Designing a minibinder against a bacterial manganese transport regulator

Target sequence: MEKPALTDAIQDYLREIYKLGSEEDPVSVTALAKRLGVSPASASAMVKKLAALGLAEHRPYGGVTLTAAGERVALEIIRHHRLLELYLAETLGLDIDDVHDEAERLEHAISEELEAKIDRALGYPTHDPHGDPIPDRDLKWPQSAAAASSRRAKRSPRSFTR

Starting binder sequence: MEREYSIEELIEFFEKIRDEGALSERERSILEFLISRLRDSGLESLSVDEEDLEKIREYARKKKKGEASPEDRAQFLLAVAPVSMKLMQAR

Here is the predicted structure of the unmutated complex.
Amino acid sequence: MEKPALTDAIQDYLREIYKLGSEEDPVSVTALAKRLGVSPASASAMVKKLAALGLAEHRPYGGVTLTAAGERVALEIIRHHRLLELYLAETLGLDIDDVHDEAERLEHAISEELEAKIDRALGYPTHDPHGDPIPDRDLKWPQSAAAASSRRAKRSPRSFTR
Amino acid sequence: MEREYSIEELIEFFEKIRDEGALSERERSILEFLISRLRDSGLESLSVDEEDLEKIREYARKKKKGEASPEDRAQFLLAVAPVSMKLMQAR
């Protein structure tokens, strides 16, 4: 049975649109397809689905921009992933390559309650094991230039894209 | 509820789970990491949530029967992690 609205694929697309948006806004369907390793036709079909769900807006000449709702989902997934990477690395001894795999398996399934427990146990970390910033519980980036309006800003700090 | 366990009791618990279950290589490696940390801790005992140990035991039981779900695996990992965190905090 297919999940109707927020499948793992939908969440992966939202995350990658958000990340690409630091380099290119609106995000081209071609760039998105390349990033995700799918055909342009598949990416175009998914972008239409995201628009129908109110998570993205598609522009006539190939651009996609996240809505506020789509951006929130993307940031939640980024936060889940980066919190899990740090937690699993510190508590389970997984190396960098293994921790990424485990975090990907869990990021779509953890609850807000569990996320909060992890955040607290780690002492409210600001960066993951790779040095990437972690969005806080209000989905704000740690003290960095990313504080500008996300809809107007084309970039976050150089090395810590959204 | 938290209880005080000797380090030896915890090592024996995790060794039994590692050795008796149908755990994956990665799951066994995770337990080996924790066992090594317990051996090297220099502690005599550690306060651990009894519920976390029961979740770990239940996962091994389900794994052996071929009944473990992805959710069960998530609960296993998230039960092991707090034990490791308490060990880190005690040092």
């Amino acid at each position: 049975m297919e999940k109707p609205a927020l499948t793992d694929a939908i969440q992966d697309y939202l995350r990658e649109i958000y990340k690409l948006g630091s380099e290119e806004d609106p995000v081209s369907v071609t760039a998105l397809a390349k990033r995700l390793g799918v055909s342009p036709a598949s990416a175009s079909a998914m972008v239409k689905k995201l628009a129908a769900l109110g998570l993205a807006e598609h522009r006539p000449y190939g651009g996609v921009t996240l809505t506020a709702a789509g951006e929130r989902v993307a940031l939640e997934i980024i936060r889940h992933h980066r919190l899990l990477e740090l937690y699993l690395a510190e508590t389970l001894g997984l190396d960098i390559d293994d921790v990424h795999d485990e975090a990907e398996r869990l990021e779509h399934a953890i609850s807000e309650e569990l996320e909060a427990k992890i955040d607290r146990a780690l002492g409210y970390p600001t960066h993951d094991p790779h040095g990437d910033p972690i969005p806080d519980r209000d989905l704000k980036w740690p003290q960095s230039a990313a504080a500008a309006s996300s809809r107007r800003a084309k970039r976050s700090p150089r090395s810590f894209t959204r | 509820m938290e209880r005080e366990y000797s380090i030896e009791e915890l090592i024996e618990f995790f060794e039994k789970i590692r050795d008796e279950g149908a755990l994956s290589e990665r799951e066994r490696s995770i337990l080996e990491f924790l066992i090594s940390r317990l051996r090297d801790s220099g502690l005599e005992s550690l306060s651990v949530d009894e519920e976390d140990l029961e979740k770990i035991r239940e996962y091994a039981r389900k794994k052996k029967k071929g009944e473990a779900s992805p959710e069960d695996r998530a609960q296993f990992l998230l039960a092991v992690a707090p034990v490791s965190m308490k060990l880190m905090q005690a040092r």

All structures and binding effects described here are model predictions, and none is an experimental finding.

Trial 1. The edit I30L was predicted to impair binding severely. Ile30, in the binder's second helix, had rested against target Leu92 and Leu94, but the leucine variant could not be placed reliably on the target. Both side chains are equally hydrophobic, so shape, perhaps branching close to the backbone, seemed to matter here.

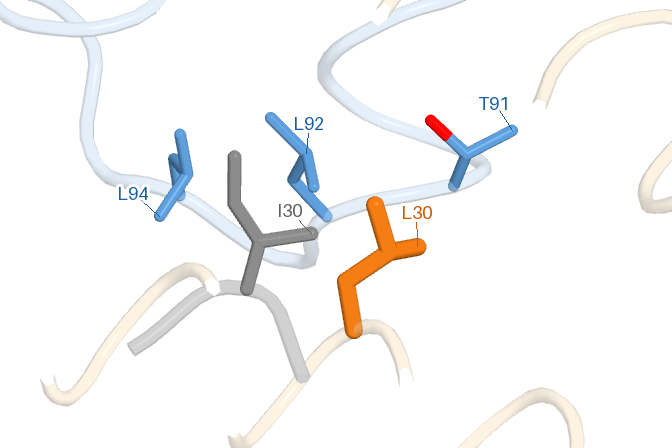
I30L near target Thr91, Leu92 and Leu94, with the old side chain in gray, the new one in orange and target residues in blue. Each close-up shows one of several predicted models, with close polar atoms joined by dashes; the discussion ignores those that don't recur across predictions.

Trial 2. With S84Y, predicted binding was much weaker. Ser84, in the binder's fourth helix, had lain against target Thr91 and hydrogen-bonded to its backbone. No dependable complex emerged with tyrosine, whose hydroxyl probably sat too far out to make that short-range bond.

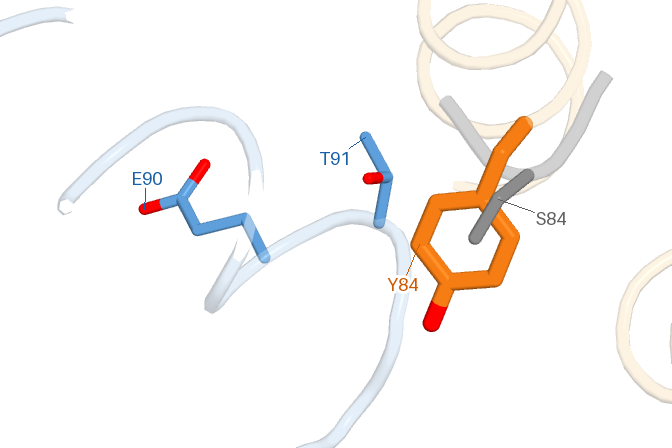
S84Y beside target Glu90 and Thr91.

Trial 3. R26Y was predicted to be harmful. Arg26, in the binder's second helix, had touched target Leu94 and formed salt bridges with Asp98 and Glu102, despite the like charge of nearby Arg105. The variant's placement was uncertain, but a neutral tyrosine would be expected to suit this acidic patch less well.

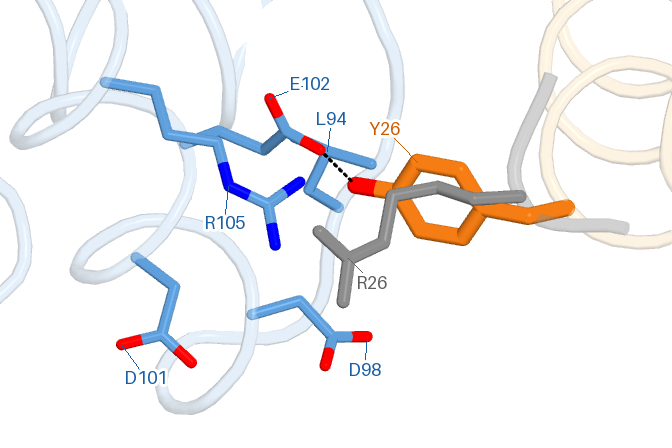
R26Y with target Leu94, Asp98, Asp101, Glu102 and Arg105.

Trial 4. The edit S84P weakened predicted binding, and the model settled on no clear arrangement. Proline has no hydroxyl to offer the backbone of target Thr91, and it may also have distorted the binder's helix.

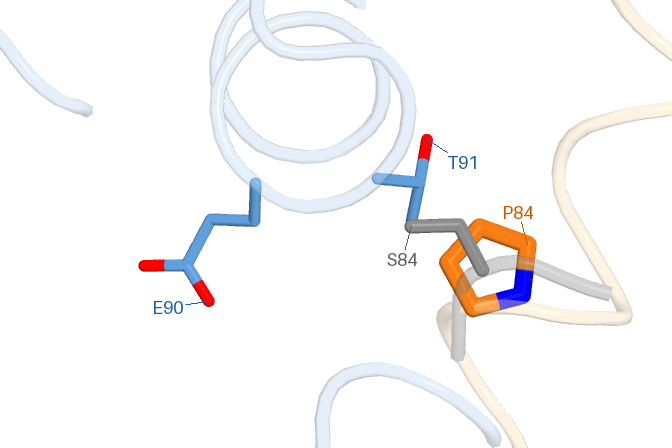
S84P next to target Glu90 and Thr91.

Trial 5. Together, A74L and A81Q were predicted to be very harmful. In the binder's fourth helix, Ala74 had only grazed target Leu106, while Ala81 had nestled against Tyr87 and Thr91. The variant gave no reliable complex. Either larger side chain could have crowded the interface, and the trial did not separate them.

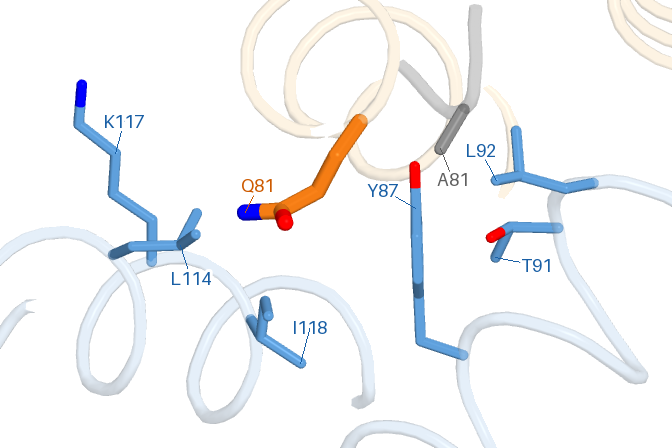
A81Q among target Tyr87, Thr91, Leu92, Leu114, Lys117 and Ile118.

Trial 6. R73I was predicted to impair binding. Arg73, in the binder's fourth helix, had formed a salt bridge with target Glu102. Isoleucine cannot pair with a carboxylate, which plausibly explained the result, although the new contacts could not be modelled with confidence.

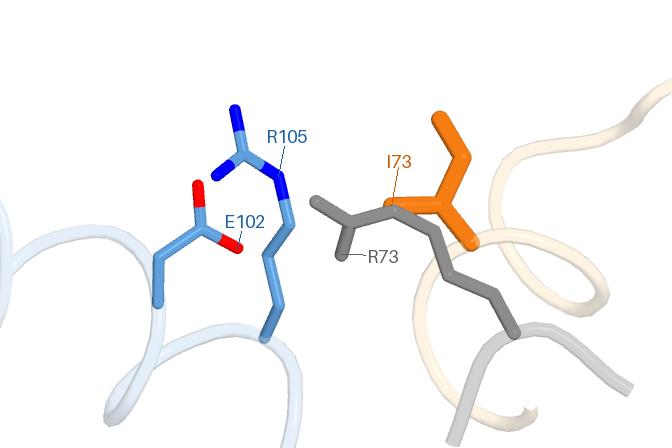
R73I near target Glu102 and Arg105.

Trial 7. The pair L77M and R91Q left predicted binding about the same. At position 77 in the binder's fourth helix, methionine kept leucine's contact with target Leu92 and also reached Glu102. The binder's last residue had no lasting contact as either arginine or glutamine. Neither edit was kept, so the starting sequence remained the best design so far.

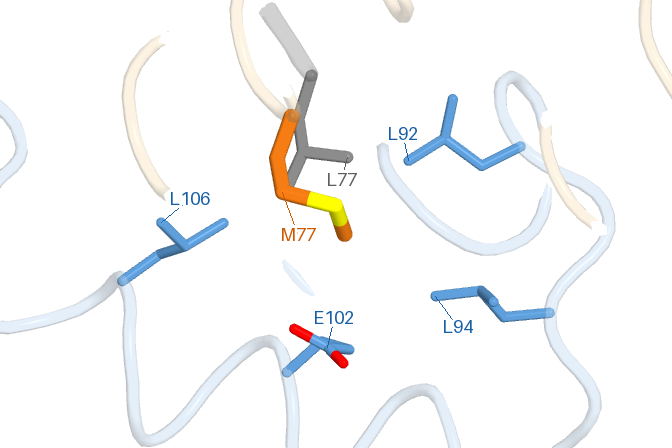
L77M with target Leu92, Leu94, Glu102 and Leu106.

Trial 8. P70E was predicted to improve binding. Pro70, early in the binder's fourth helix, had made no consistent contact, whereas glutamate formed a salt bridge with target Arg105. That positive charge lay near the binder's own Arg26, so an acidic partner probably suited the region well. This variant became the best design so far.

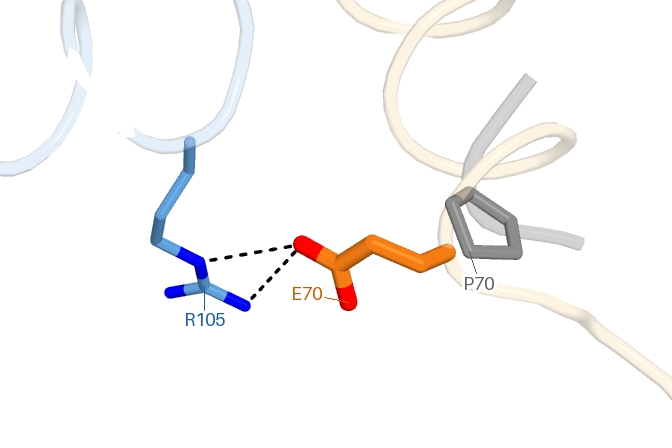
P70E and target Arg105.

Trial 9. Predicted binding was weaker with F33H. Phe33, in the binder's second helix, had covered target Thr91, Leu92 and Gly93. Histidine merely brushed Thr91 and Leu92, and binder Arg37 lost its hydrogen bond to the backbone of target Glu90. The smaller, more polar ring apparently gave up packing with nothing in return.

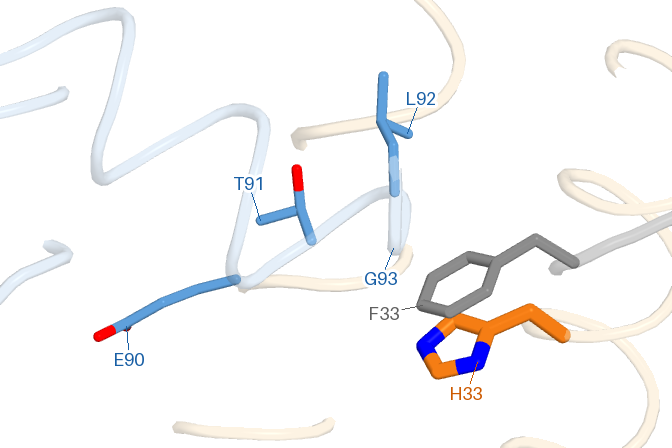
F33H alongside target Glu90, Thr91, Leu92 and Gly93.

Trial 10. Combining I30V with L77M was predicted to be helpful. Binder Val30 kept the contact with target Leu92 but no longer reached Leu94. Binder Met77 touched target Leu92 and Leu106, as leucine had in the best design so far, and binder Arg73 gained packing against target Arg105. Valine shares the branching near the backbone that leucine lacked in trial 1, which may explain why it was tolerated. Neither edit was tested alone, so the gain belonged to the pair, and both were carried forward.

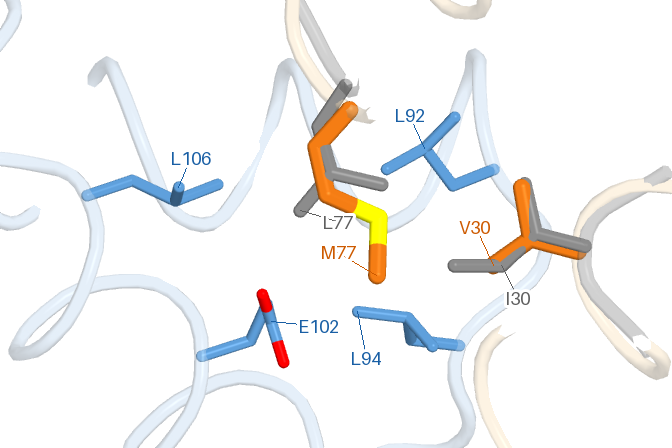
I30V and L77M with target Leu92, Leu94, Glu102 and Leu106.

Trial 11. P82A strengthened predicted binding. Position 82, in the binder's fourth helix, only skimmed target Tyr87 before and after, but its neighbour Ala81 gained a contact with target Leu92. Proline interrupts a helix's backbone hydrogen bonds, so alanine may have let this stretch settle more closely. The edit joined the best design so far.

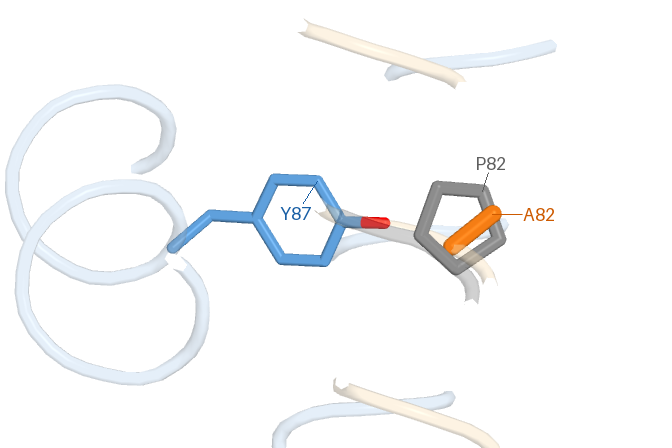
P82A beside target Tyr87.

Trial 12. S84Y, now made on the best design so far, was predicted to be harmful. Tyrosine still leaned on target Thr91 but lacked serine's hydrogen bond to its backbone. Binder Arg37 and Met88 also lost their contacts with target Glu90, and binder Met85 lost target Leu122. The bulky ring seemed to disturb the fit well beyond its own position.

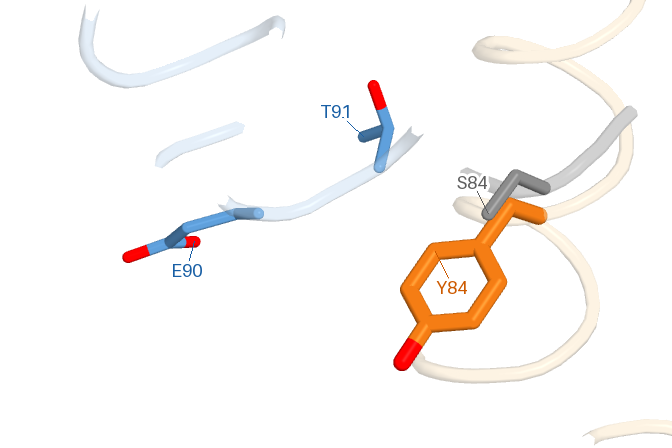
S84Y with target Glu90 and Thr91.

Trial 13. R73Y and A81G together were predicted to impair binding. Binder Tyr73 packed against target Glu102, Arg105 and Leu106, but offered Glu102 a hydrogen bond in place of a salt bridge. Binder Gly81 gave up alanine's packing on target Tyr87, Thr91 and Leu92. The backbone at binder positions 81 and 82 now hydrogen-bonded to target Tyr87, and binder Met77 gained contact with target Leu92. These additions apparently did not make up for the lost charge, the lost methyl group, or both.

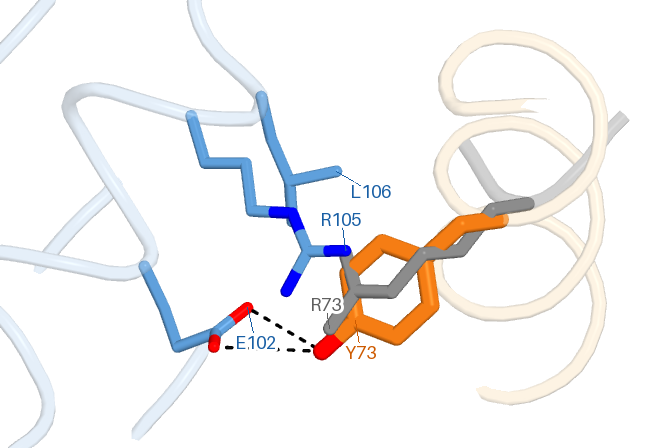
R73Y near target Glu102, Arg105 and Leu106.

Trial 14. The edit M85L was predicted to be harmless, though it brought no gain and was not kept. Met85, in the binder's fourth helix, had spanned target Tyr87, Thr91, Ala121 and Leu122. Leucine retained only Ala121, and binder Arg37 lost its hydrogen bond to target Glu90. The contacts did not explain why these losses cost so little.

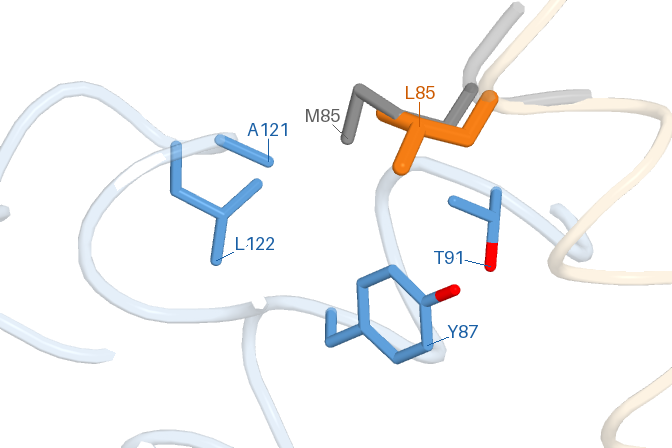
M85L among target Tyr87, Thr91, Ala121 and Leu122.

Trial 15. A81K made predicted binding far weaker. Binder Ala81 had fitted against target Tyr87, Thr91 and Leu92, and with lysine no trustworthy complex was obtained. A long, charged side chain probably could not fit this snug, largely nonpolar site, a reading consistent with the paired edits at this position in trials 5 and 13.

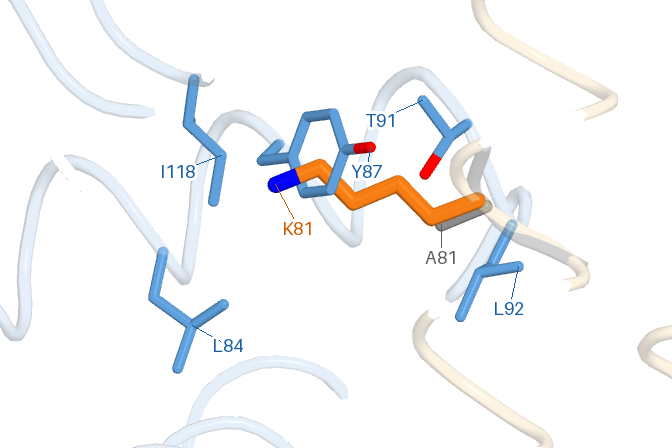
A81K, laid onto the earlier design's pose, with target Leu84, Tyr87, Thr91, Leu92 and Ile118.

Trial 16. With F33R, predicted binding was essentially unchanged. Of the target residues that phenylalanine had covered, Thr91, Leu92 and Gly93, arginine touched only Gly93. However, binder Arg37 gained a hydrogen bond to the backbone of target Thr91, which may have offset the lost packing, a compensation not seen with histidine. The edit was not kept.

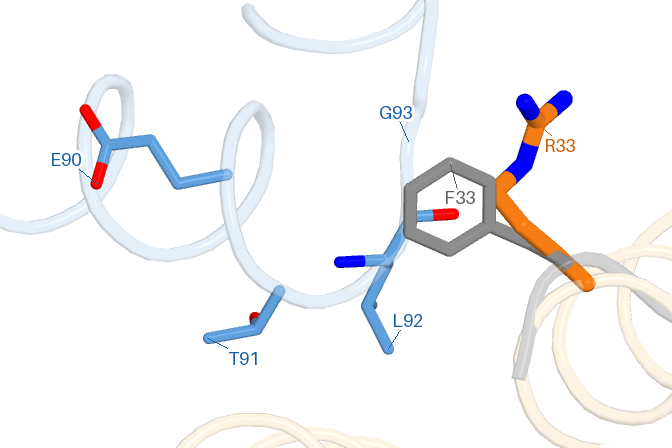
F33R alongside target Glu90, Thr91, Leu92 and Gly93.

The best design overall came from trial 11 and carried I30V, P70E, L77M and P82A. Its interface was modelled with confidence, and its predicted binding was much stronger than that of the starting design.

Final binder sequence: MEREYSIEELIEFFEKIRDEGALSERERSVLEFLISRLRDSGLESLSVDEEDLEKIREYARKKKKGEASEEDRAQFMLAVAAVSMKLMQAR

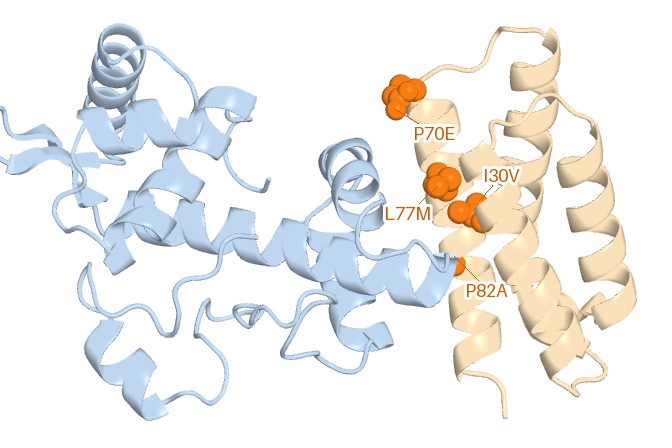
The whole final complex, with the target in pale blue, the binder in pale orange and side chains that differ from the start as orange spheres.

The predictions favored a close fit around target Tyr87, Thr91 and Leu92. On the binder, this meant alanine at 81, a serine at 84 able to bond to the target's backbone, and alanine in place of proline at 82. Valine or isoleucine suited position 30, with valine and Met77 favored as a pair. Position 33 accepted phenylalanine or arginine, and position 85 methionine or leucine. Binder Val80, Leu78, Met88 and Arg37 also contacted the target in the final model but were never varied.

At the charged part of the site, the predictions favored arginines at binder positions 26 and 73, facing target Asp98 and Glu102, and a glutamate at 70, facing target Arg105. They argued against neutral replacements for those arginines, leucine at 30, histidine at 33, lysine at 81, and tyrosine or proline at 84.